# A nanobody against a RelE/ParE family toxin

## The starting interface

The target is a RelE/ParE family toxin of a type II toxin-antitoxin system from a Terriglobia bacterium, possibly just one domain of the protein.

Target sequence: MSRYSVSPQAVDDLFEIWRLIARDDEEVADRVESEFYELFDTLGRMPGLGHQRSDLTRNKVLFFPLYSYLIVYQPGVNPIRIVTIIHGRRNVKRVLKERL

Starting nanobody: DVQLVESGGGLVQAGGSLRVSCAASGRTSSIRSMGWFRQAPGKEREFVAAISLIGGRTYYADSVKGRFTISRDSAKNTVYLQMNSLKPEDTAVYYCAASKGLAAIYRGKLSKVDYWGQGTQVTVSS

The predicted pose of the binder on its target:
């Protein structure tokens, strides 16, 4: 069974990331997408790898970076849940208020 | 490697319904999306529908929205396409497709499909 689940929001986030990279290079976009899946599996094996960010949210989620993106996930459920993926240049706190 | 086997094609009258299925076997753990393309005689292969195997989100070509439904049975590694309100223009060979990526298959990018089935003929008579 999969070590992680992906929310509908996070599926949309993955697509948006892919689309933006693919404007320059579709092969790179595909590789980055694959790296996200590998990382999700790693987080599922070791749910405590991410970091709390009480400055960003009080919700029970952890954060893990990949490139300029920030993976937001719930470690306390089985399988873990990938909630959203946010570009680090965005106002992360504002985005989280909408998505958590 | 991954093998895809389609079934359920056939002849049906306009307005009728048909369900095609695609069973995946082999090393399927890397597959992130599955879907359907179709090819009518003399035309390029075109996207029909896709489903993300992560999260279950579905995608449809505009020409089939509201008439076709894609679904999956994860226990059987099988994806279905329920085709309702069929029109003669839906006549085509329907190909199952699978991809290691999410976005490539649902955008109709033929070169990004990693695995193809052999196809199943759907013929809609007037």

Both chains are numbered sequentially, without an antibody numbering scheme. All structures and outcomes here are computed rather than measured, so every effect on binding is a prediction untested by experiment.

The nanobody uses all three of its binding loops. In CDR1, Arg32 lies against target Tyr37. In CDR2, Ile54 meets target Val6 and Tyr37, while Arg57 touches target Val11 and forms a salt bridge with Asp12.

In CDR3, the backbone of Leu102 hydrogen-bonds to target Glu33, Ala103 rests on target Trp18, and Tyr106 on target Phe15. Lys109 and Lys112 pair with target Glu26 and Asp30 respectively, and Arg107 sits near the similarly charged target Arg19.

Each mutant is made from, and compared with, the best design so far, called the incumbent. Changed residues always belong to the binder, and the partners they touch belong to the target.

## CDR2 and CDR3 at the target's helices

Ile54 touches target Val6 and Tyr37, and the Leu102 backbone bonds to Glu33. What follows from changing isoleucine 54 to methionine and leucine 102 to aspartate?

Result: The mutant scores below the starting design, and no reliable binding position emerges. Aspartate near target Glu33 could be repelled, but the two changes cannot be judged separately.

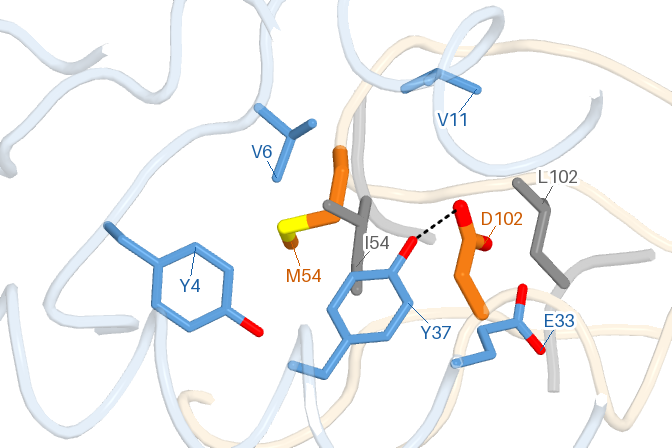
Isoleucine 54 to methionine and leucine 102 to aspartate near target Val6, Glu33 and Tyr37, with old side chains gray, new ones orange and target residues blue. In every panel, a dashed line is a polar contact in that particular model; some don't hold up in repeat predictions, and the text doesn't count them.

Ala103 rests against target Trp18. How does changing alanine 103 to arginine fare?

Result: This is a predicted loss, again with the binder's placement uncertain. A long, charged side chain may not fit where a methyl group did.

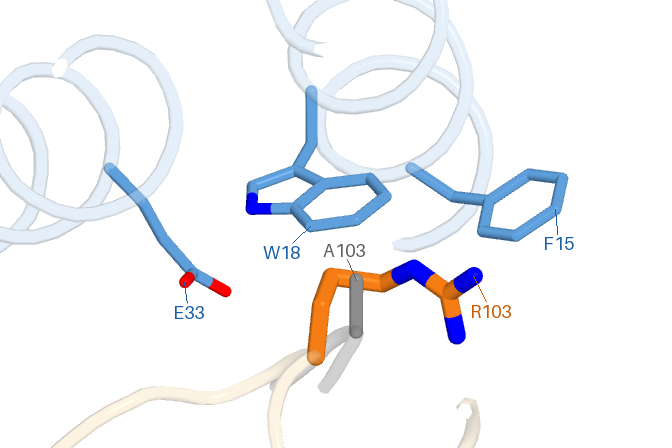
Alanine 103 to arginine, with target Phe15, Trp18 and Glu33.

Gly101 only grazes target Glu33. What is the effect of changing glycine 101 to leucine?

Result: The mutant scores far above the starting design and becomes the incumbent. Leu101 lies against Asp30 and Glu33, probably covering the carbon portions of these acidic residues, which glycine leaves exposed. Replacing glycine may also stiffen the loop.

Other contacts rearrange. Binder Arg32 gains a hydrogen bond to target Tyr4, Ile54 trades target Tyr37 for Val11, and Arg57 reaches target Phe15. Binder Tyr106 loses its hold on Phe15, and Lys112 leaves target Glu26.

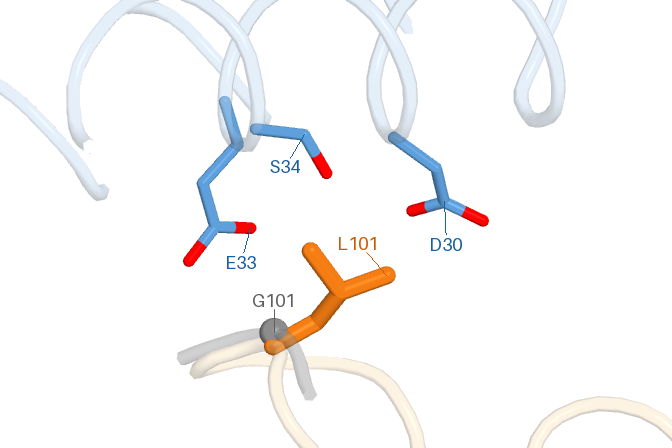
Glycine 101 to leucine, with target Asp30, Glu33 and Ser34.

Leu101 covers target Asp30 and Glu33, while Leu102 now nestles against Leu14, Phe15 and Glu33. What about changing leucine 101 to phenylalanine and leucine 102 to glutamine?

Result: A large predicted loss follows. Phe101 retains only Asp30, and Gln102 only its backbone bond to Glu33. Thinner nonpolar packing is a plausible cause, though either change could be responsible.

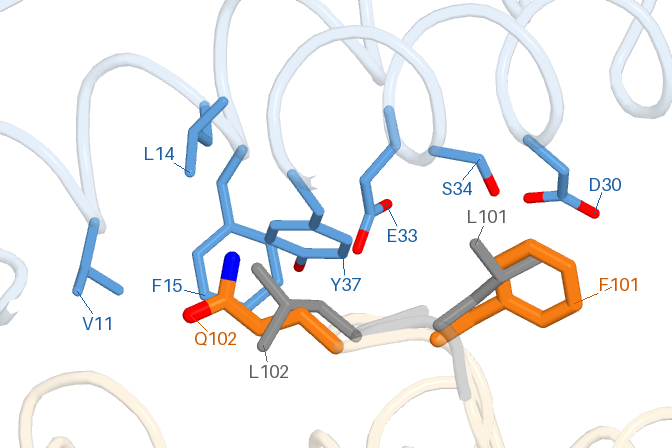
Leucine 101 to phenylalanine and leucine 102 to glutamine, with target Leu14, Phe15, Asp30 and Glu33.

## Around target Val11, Phe15 and Glu33

Ser52 and Tyr59 in CDR2 each brush target Phe15. What happens on changing serine 52 to threonine and tyrosine 59 to asparagine?

Result: The mutant scores level with the incumbent, which stays. Thr52 remains a marginal contact and Asn59 has no lasting partner, while binder Tyr106 returns to Phe15. Neither original side chain appears essential.

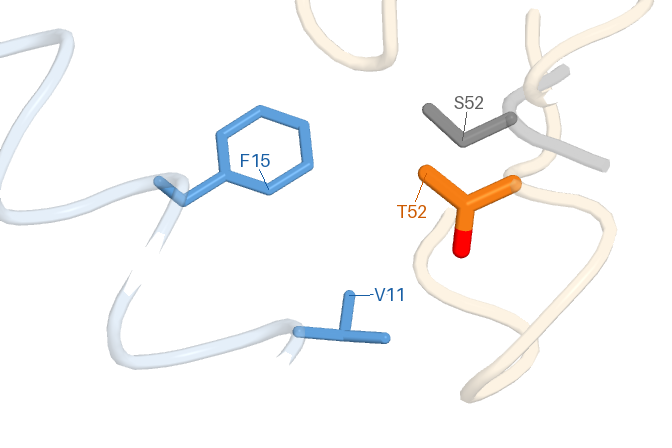
Serine 52 to threonine, with target Val11 and Phe15.

Ile54 sits against target Val11. How does changing isoleucine 54 to leucine compare?

Result: It brings a predicted gain, and Leu54 joins Leu101 in the new incumbent. The partner is still Val11, so the contacts offer no explanation. Leucine branches farther from the backbone and may fit this nonpolar spot more comfortably.

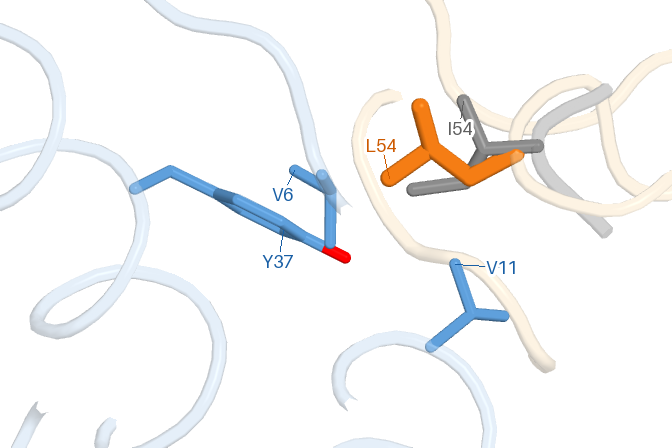
Isoleucine 54 to leucine, with target Val6, Val11 and Tyr37.

Leu101 lies along target Asp30 and Glu33. What comes of changing leucine 101 to tyrosine?

Result: The mutant scores far below the incumbent. Tyr101 touches the same residues, and binder Tyr59 even gains contact with target Phe15, so lost contacts are not the explanation. A broad, rigid ring may suit this helix surface less well than leucine does.

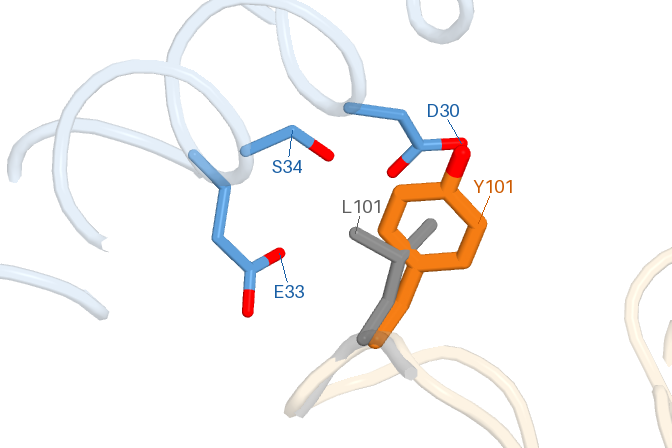
Leucine 101 to tyrosine, with target Asp30, Glu33 and Ser34.

Gly55 skims target Val11, and Leu101 meets Asp30 and Glu33. What if the changes are glycine 55 to tyrosine and leucine 101 to valine?

Result: The predicted loss is large, and the complex cannot be modeled with confidence. Valine may be too short, or tyrosine may crowd CDR2; this pair cannot tell us which.

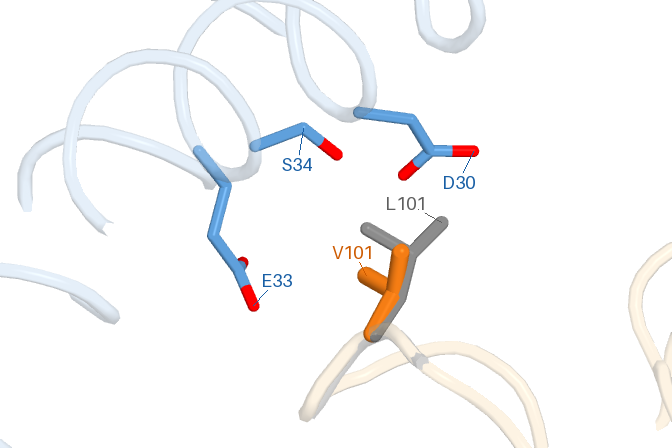
Leucine 101 to valine, with target Asp30, Glu33 and Ser34.

Arg32 bonds to target Tyr4 and leans on Tyr37, while Arg57 pairs with Asp12 and touches Phe15. What does changing arginine 32 to histidine and arginine 57 to alanine do?

Result: The mutant roughly ties with the incumbent and is not kept. His32 preserves both tyrosine contacts, Ala57 makes no persistent contact, and binder Leu54 picks up target Val6. The Asp12 salt bridge seems dispensable, unless its removal is offset elsewhere.

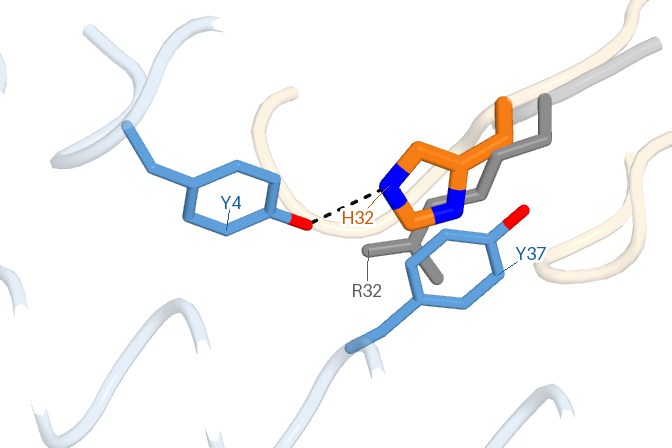
Arginine 32 to histidine, with target Tyr4 and Tyr37.

## CDR3 and the neighboring nonpolar patch

Leu102 contacts target Leu14, Phe15 and Glu33. How does the design respond to changing leucine 102 to arginine?

Result: It scores below the incumbent. Arg102 keeps Phe15 and the backbone bond, but loses side-chain packing with Leu14 and Glu33 and forms no salt bridge. Despite the acid nearby, this site seems to prefer a nonpolar residue.

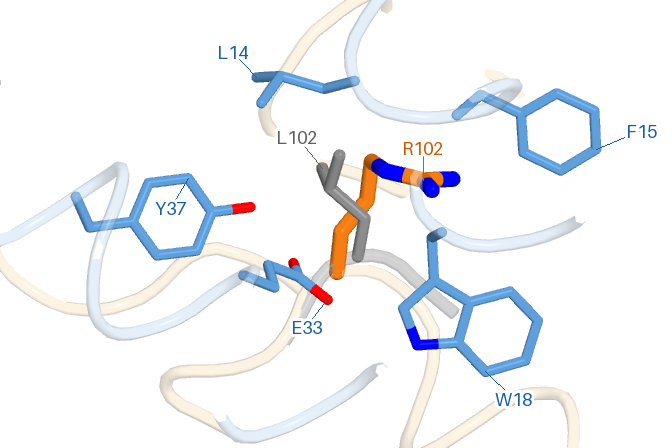
Leucine 102 to arginine, with target Leu14, Phe15, Trp18 and Glu33.

Lys100 makes only glancing contact with target Tyr37. What is the outcome of changing lysine 100 to valine?

Result: A predicted loss, which the contacts do not explain, since Val100 is just as peripheral. Lysine might support the loop's shape or offer useful positive charge toward an acidic surface.

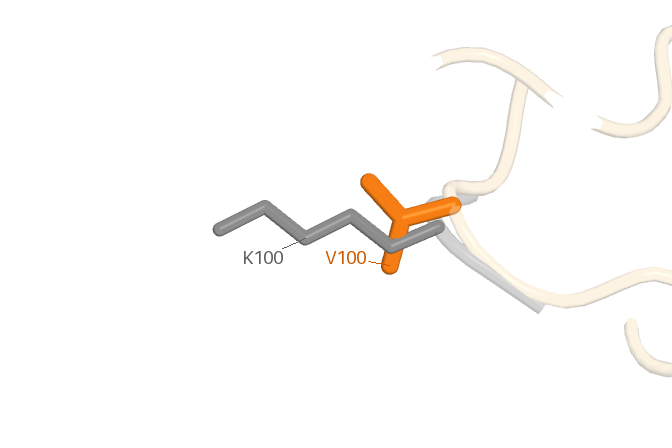
Lysine 100 to valine, with no target residue near enough to be drawn.

In the incumbent, Arg107 lies on target Trp18 and forms salt bridges with Glu26 and Asp30, while Lys112 pairs with Glu27 and Asp30. What follows from changing arginine 107 to glutamate and lysine 112 to aspartate?

Result: The mutant scores far below the incumbent, and the binder settles in a different position. Glu107 finds no stable partner, and Asp112 faces the negative charge of Asp30. Binder Leu54, Arg57 and Leu102 also lose contacts. Turning attraction into repulsion is the likely cause, though each change's share is unknown.

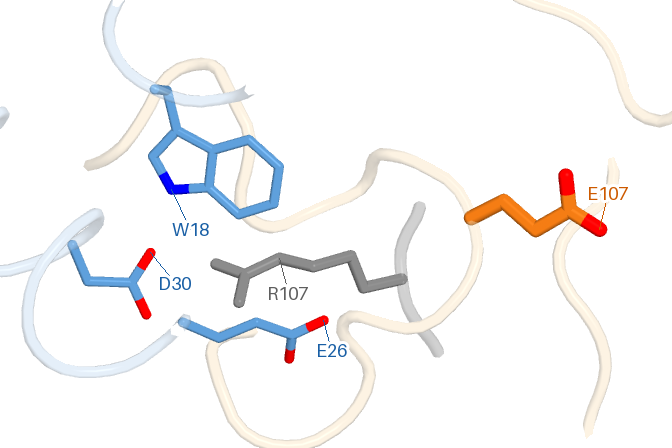
Arginine 107 to glutamate, with target Trp18, Glu26 and Asp30.

Leu54 touches target Val11, and Tyr106 just reaches Phe15. How does changing leucine 54 to tyrosine and tyrosine 106 to isoleucine turn out?

Result: The pair gives a large predicted loss. Tyr54 still meets Val11, Ile106 has no consistent contact, and binder Arg57 ends up near positively charged target Arg19. The ring at 54 may displace CDR2, but the change at 106 could matter too.

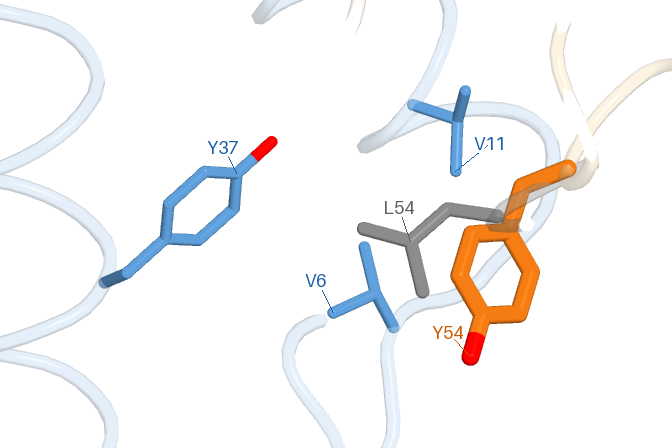
Leucine 54 to tyrosine, with target Val6, Val11 and Tyr37.

Lys100 grazes target Tyr37, and Leu102 sits among Leu14, Phe15 and Glu33. What about changing lysine 100 to asparagine and leucine 102 to glutamine?

Result: This mutant scores below the incumbent. Asn100 stays peripheral, and Gln102 again keeps only the backbone bond, although binder Tyr106 regains Phe15. Lost packing at 102 fits the earlier mutants, but removing Lys100 may also contribute.

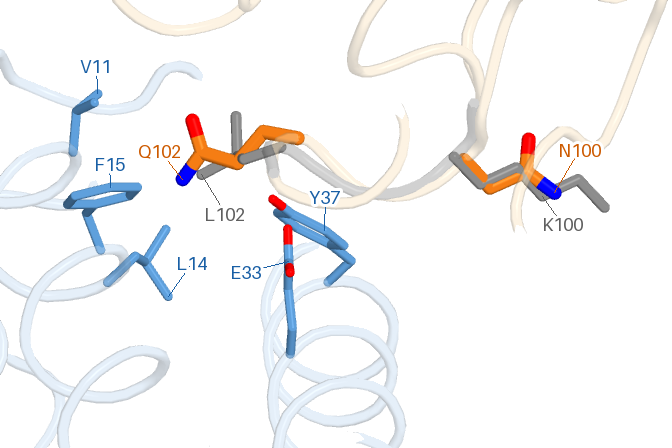
Lysine 100 to asparagine and leucine 102 to glutamine, with target Leu14, Phe15, Glu33 and Tyr37.

## The loops near target Tyr4, Val11 and Tyr37

Leu54 rests on target Val11, and Leu101 on Asp30 and Glu33. What is the effect of changing leucine 54 to methionine and leucine 101 to phenylalanine?

Result: The changes amount to a predicted loss. Met54 trades Val11 for Val6 and Tyr37, while Phe101 keeps both partners. Either leaving Val11 or placing a ring at 101 could be the cost.

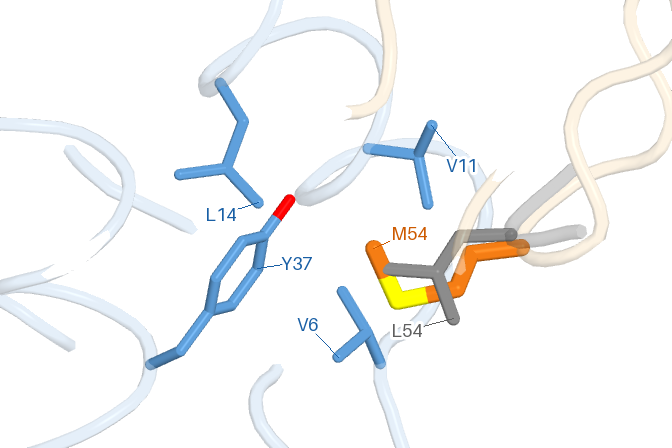
Leucine 54 to methionine, with target Val6, Val11, Leu14 and Tyr37.

Arg32 engages target Tyr4 and Tyr37, and Ser52 now lies against Phe15. How does changing arginine 32 to lysine and serine 52 to aspartate compare?

Result: The mutant scores above the incumbent and replaces it, carrying both changes forward. Lys32 and Asp52 keep their predecessors' contacts, and binder Leu54 adds target Val6. That packing may help, but it also appeared in the His32 and Ala57 mutant without a gain. The cause remains unclear, and neither change can claim the credit alone.

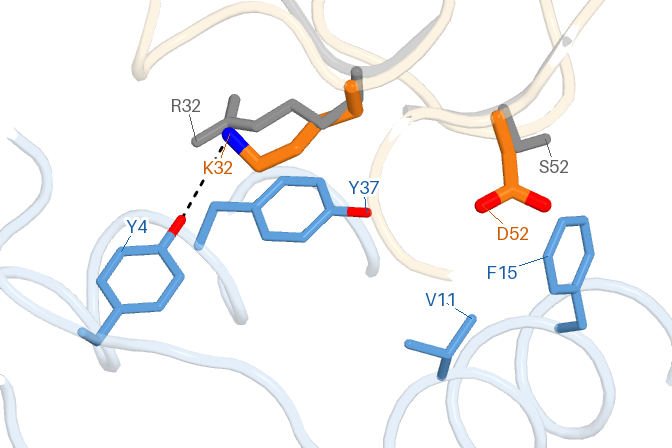
Arginine 32 to lysine and serine 52 to aspartate, with target Tyr4, Phe15 and Tyr37.

Gly55 has only slight contact with target Val11. What comes of changing glycine 55 to lysine?

Result: There is no clear predicted gain or loss, so the incumbent stands. Lys55 touches Pro8 and Val11 and forms a salt bridge with Asp12, while binder Asp52 loses Phe15. These effects may cancel, and an exposed salt bridge often adds little because water competes for both charges.

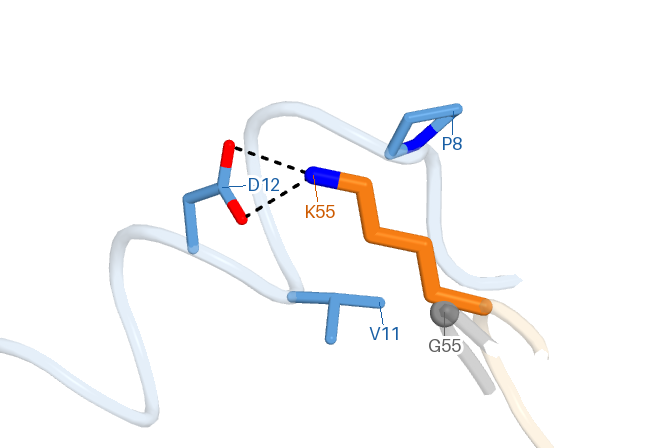
Glycine 55 to lysine, with target Pro8, Val11 and Asp12.

## The whole interface

The best design carries Lys32, Asp52, Leu54 and Leu101, and scores far above the start with a confidently modeled interface.

Final nanobody: DVQLVESGGGLVQAGGSLRVSCAASGRTSSIKSMGWFRQAPGKEREFVAAIDLLGGRTYYADSVKGRFTISRDSAKNTVYLQMNSLKPEDTAVYYCAASKLLAAIYRGKLSKVDYWGQGTQVTVSS

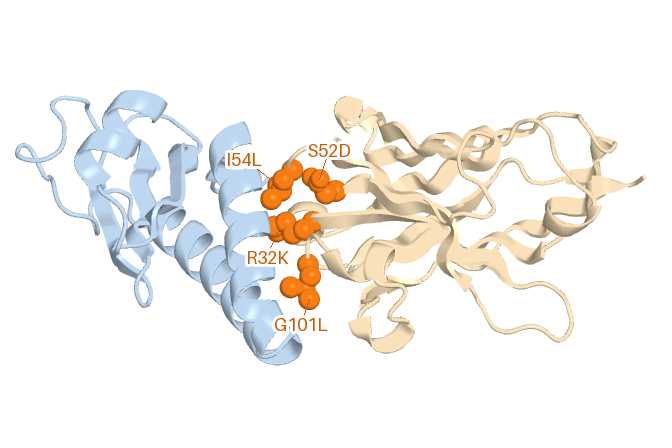
The final complex, with the target pale blue, the binder pale orange and side chains that differ from the start as orange spheres.

The predictions favor leucine at three binder positions: 101 against target Asp30 and Glu33, 102 against Leu14 and Phe15, and 54 against Val6 and Val11. They also favor positive side chains at binder 107 and 112, facing the acidic cluster of target Glu26, Glu27 and Asp30.

Binder position 32 appears to need a side chain that can hydrogen-bond to target Tyr4 while lying against Tyr37, as arginine, histidine and lysine all do. Salt bridges to target Asp12 look optional. The models support keeping lysine at binder 100 and a small residue at 103.

The predictions argue against aromatic rings at binder 101, polar or charged residues at 102, and acids at 107 and 112, with weaker evidence against methionine or tyrosine at 54. Apart from tyrosine at 101 and arginine at 102, these warnings rest on paired changes. Overall, the models favor well-fitted aliphatic side chains at the center and positive charge beside the target's acidic helix.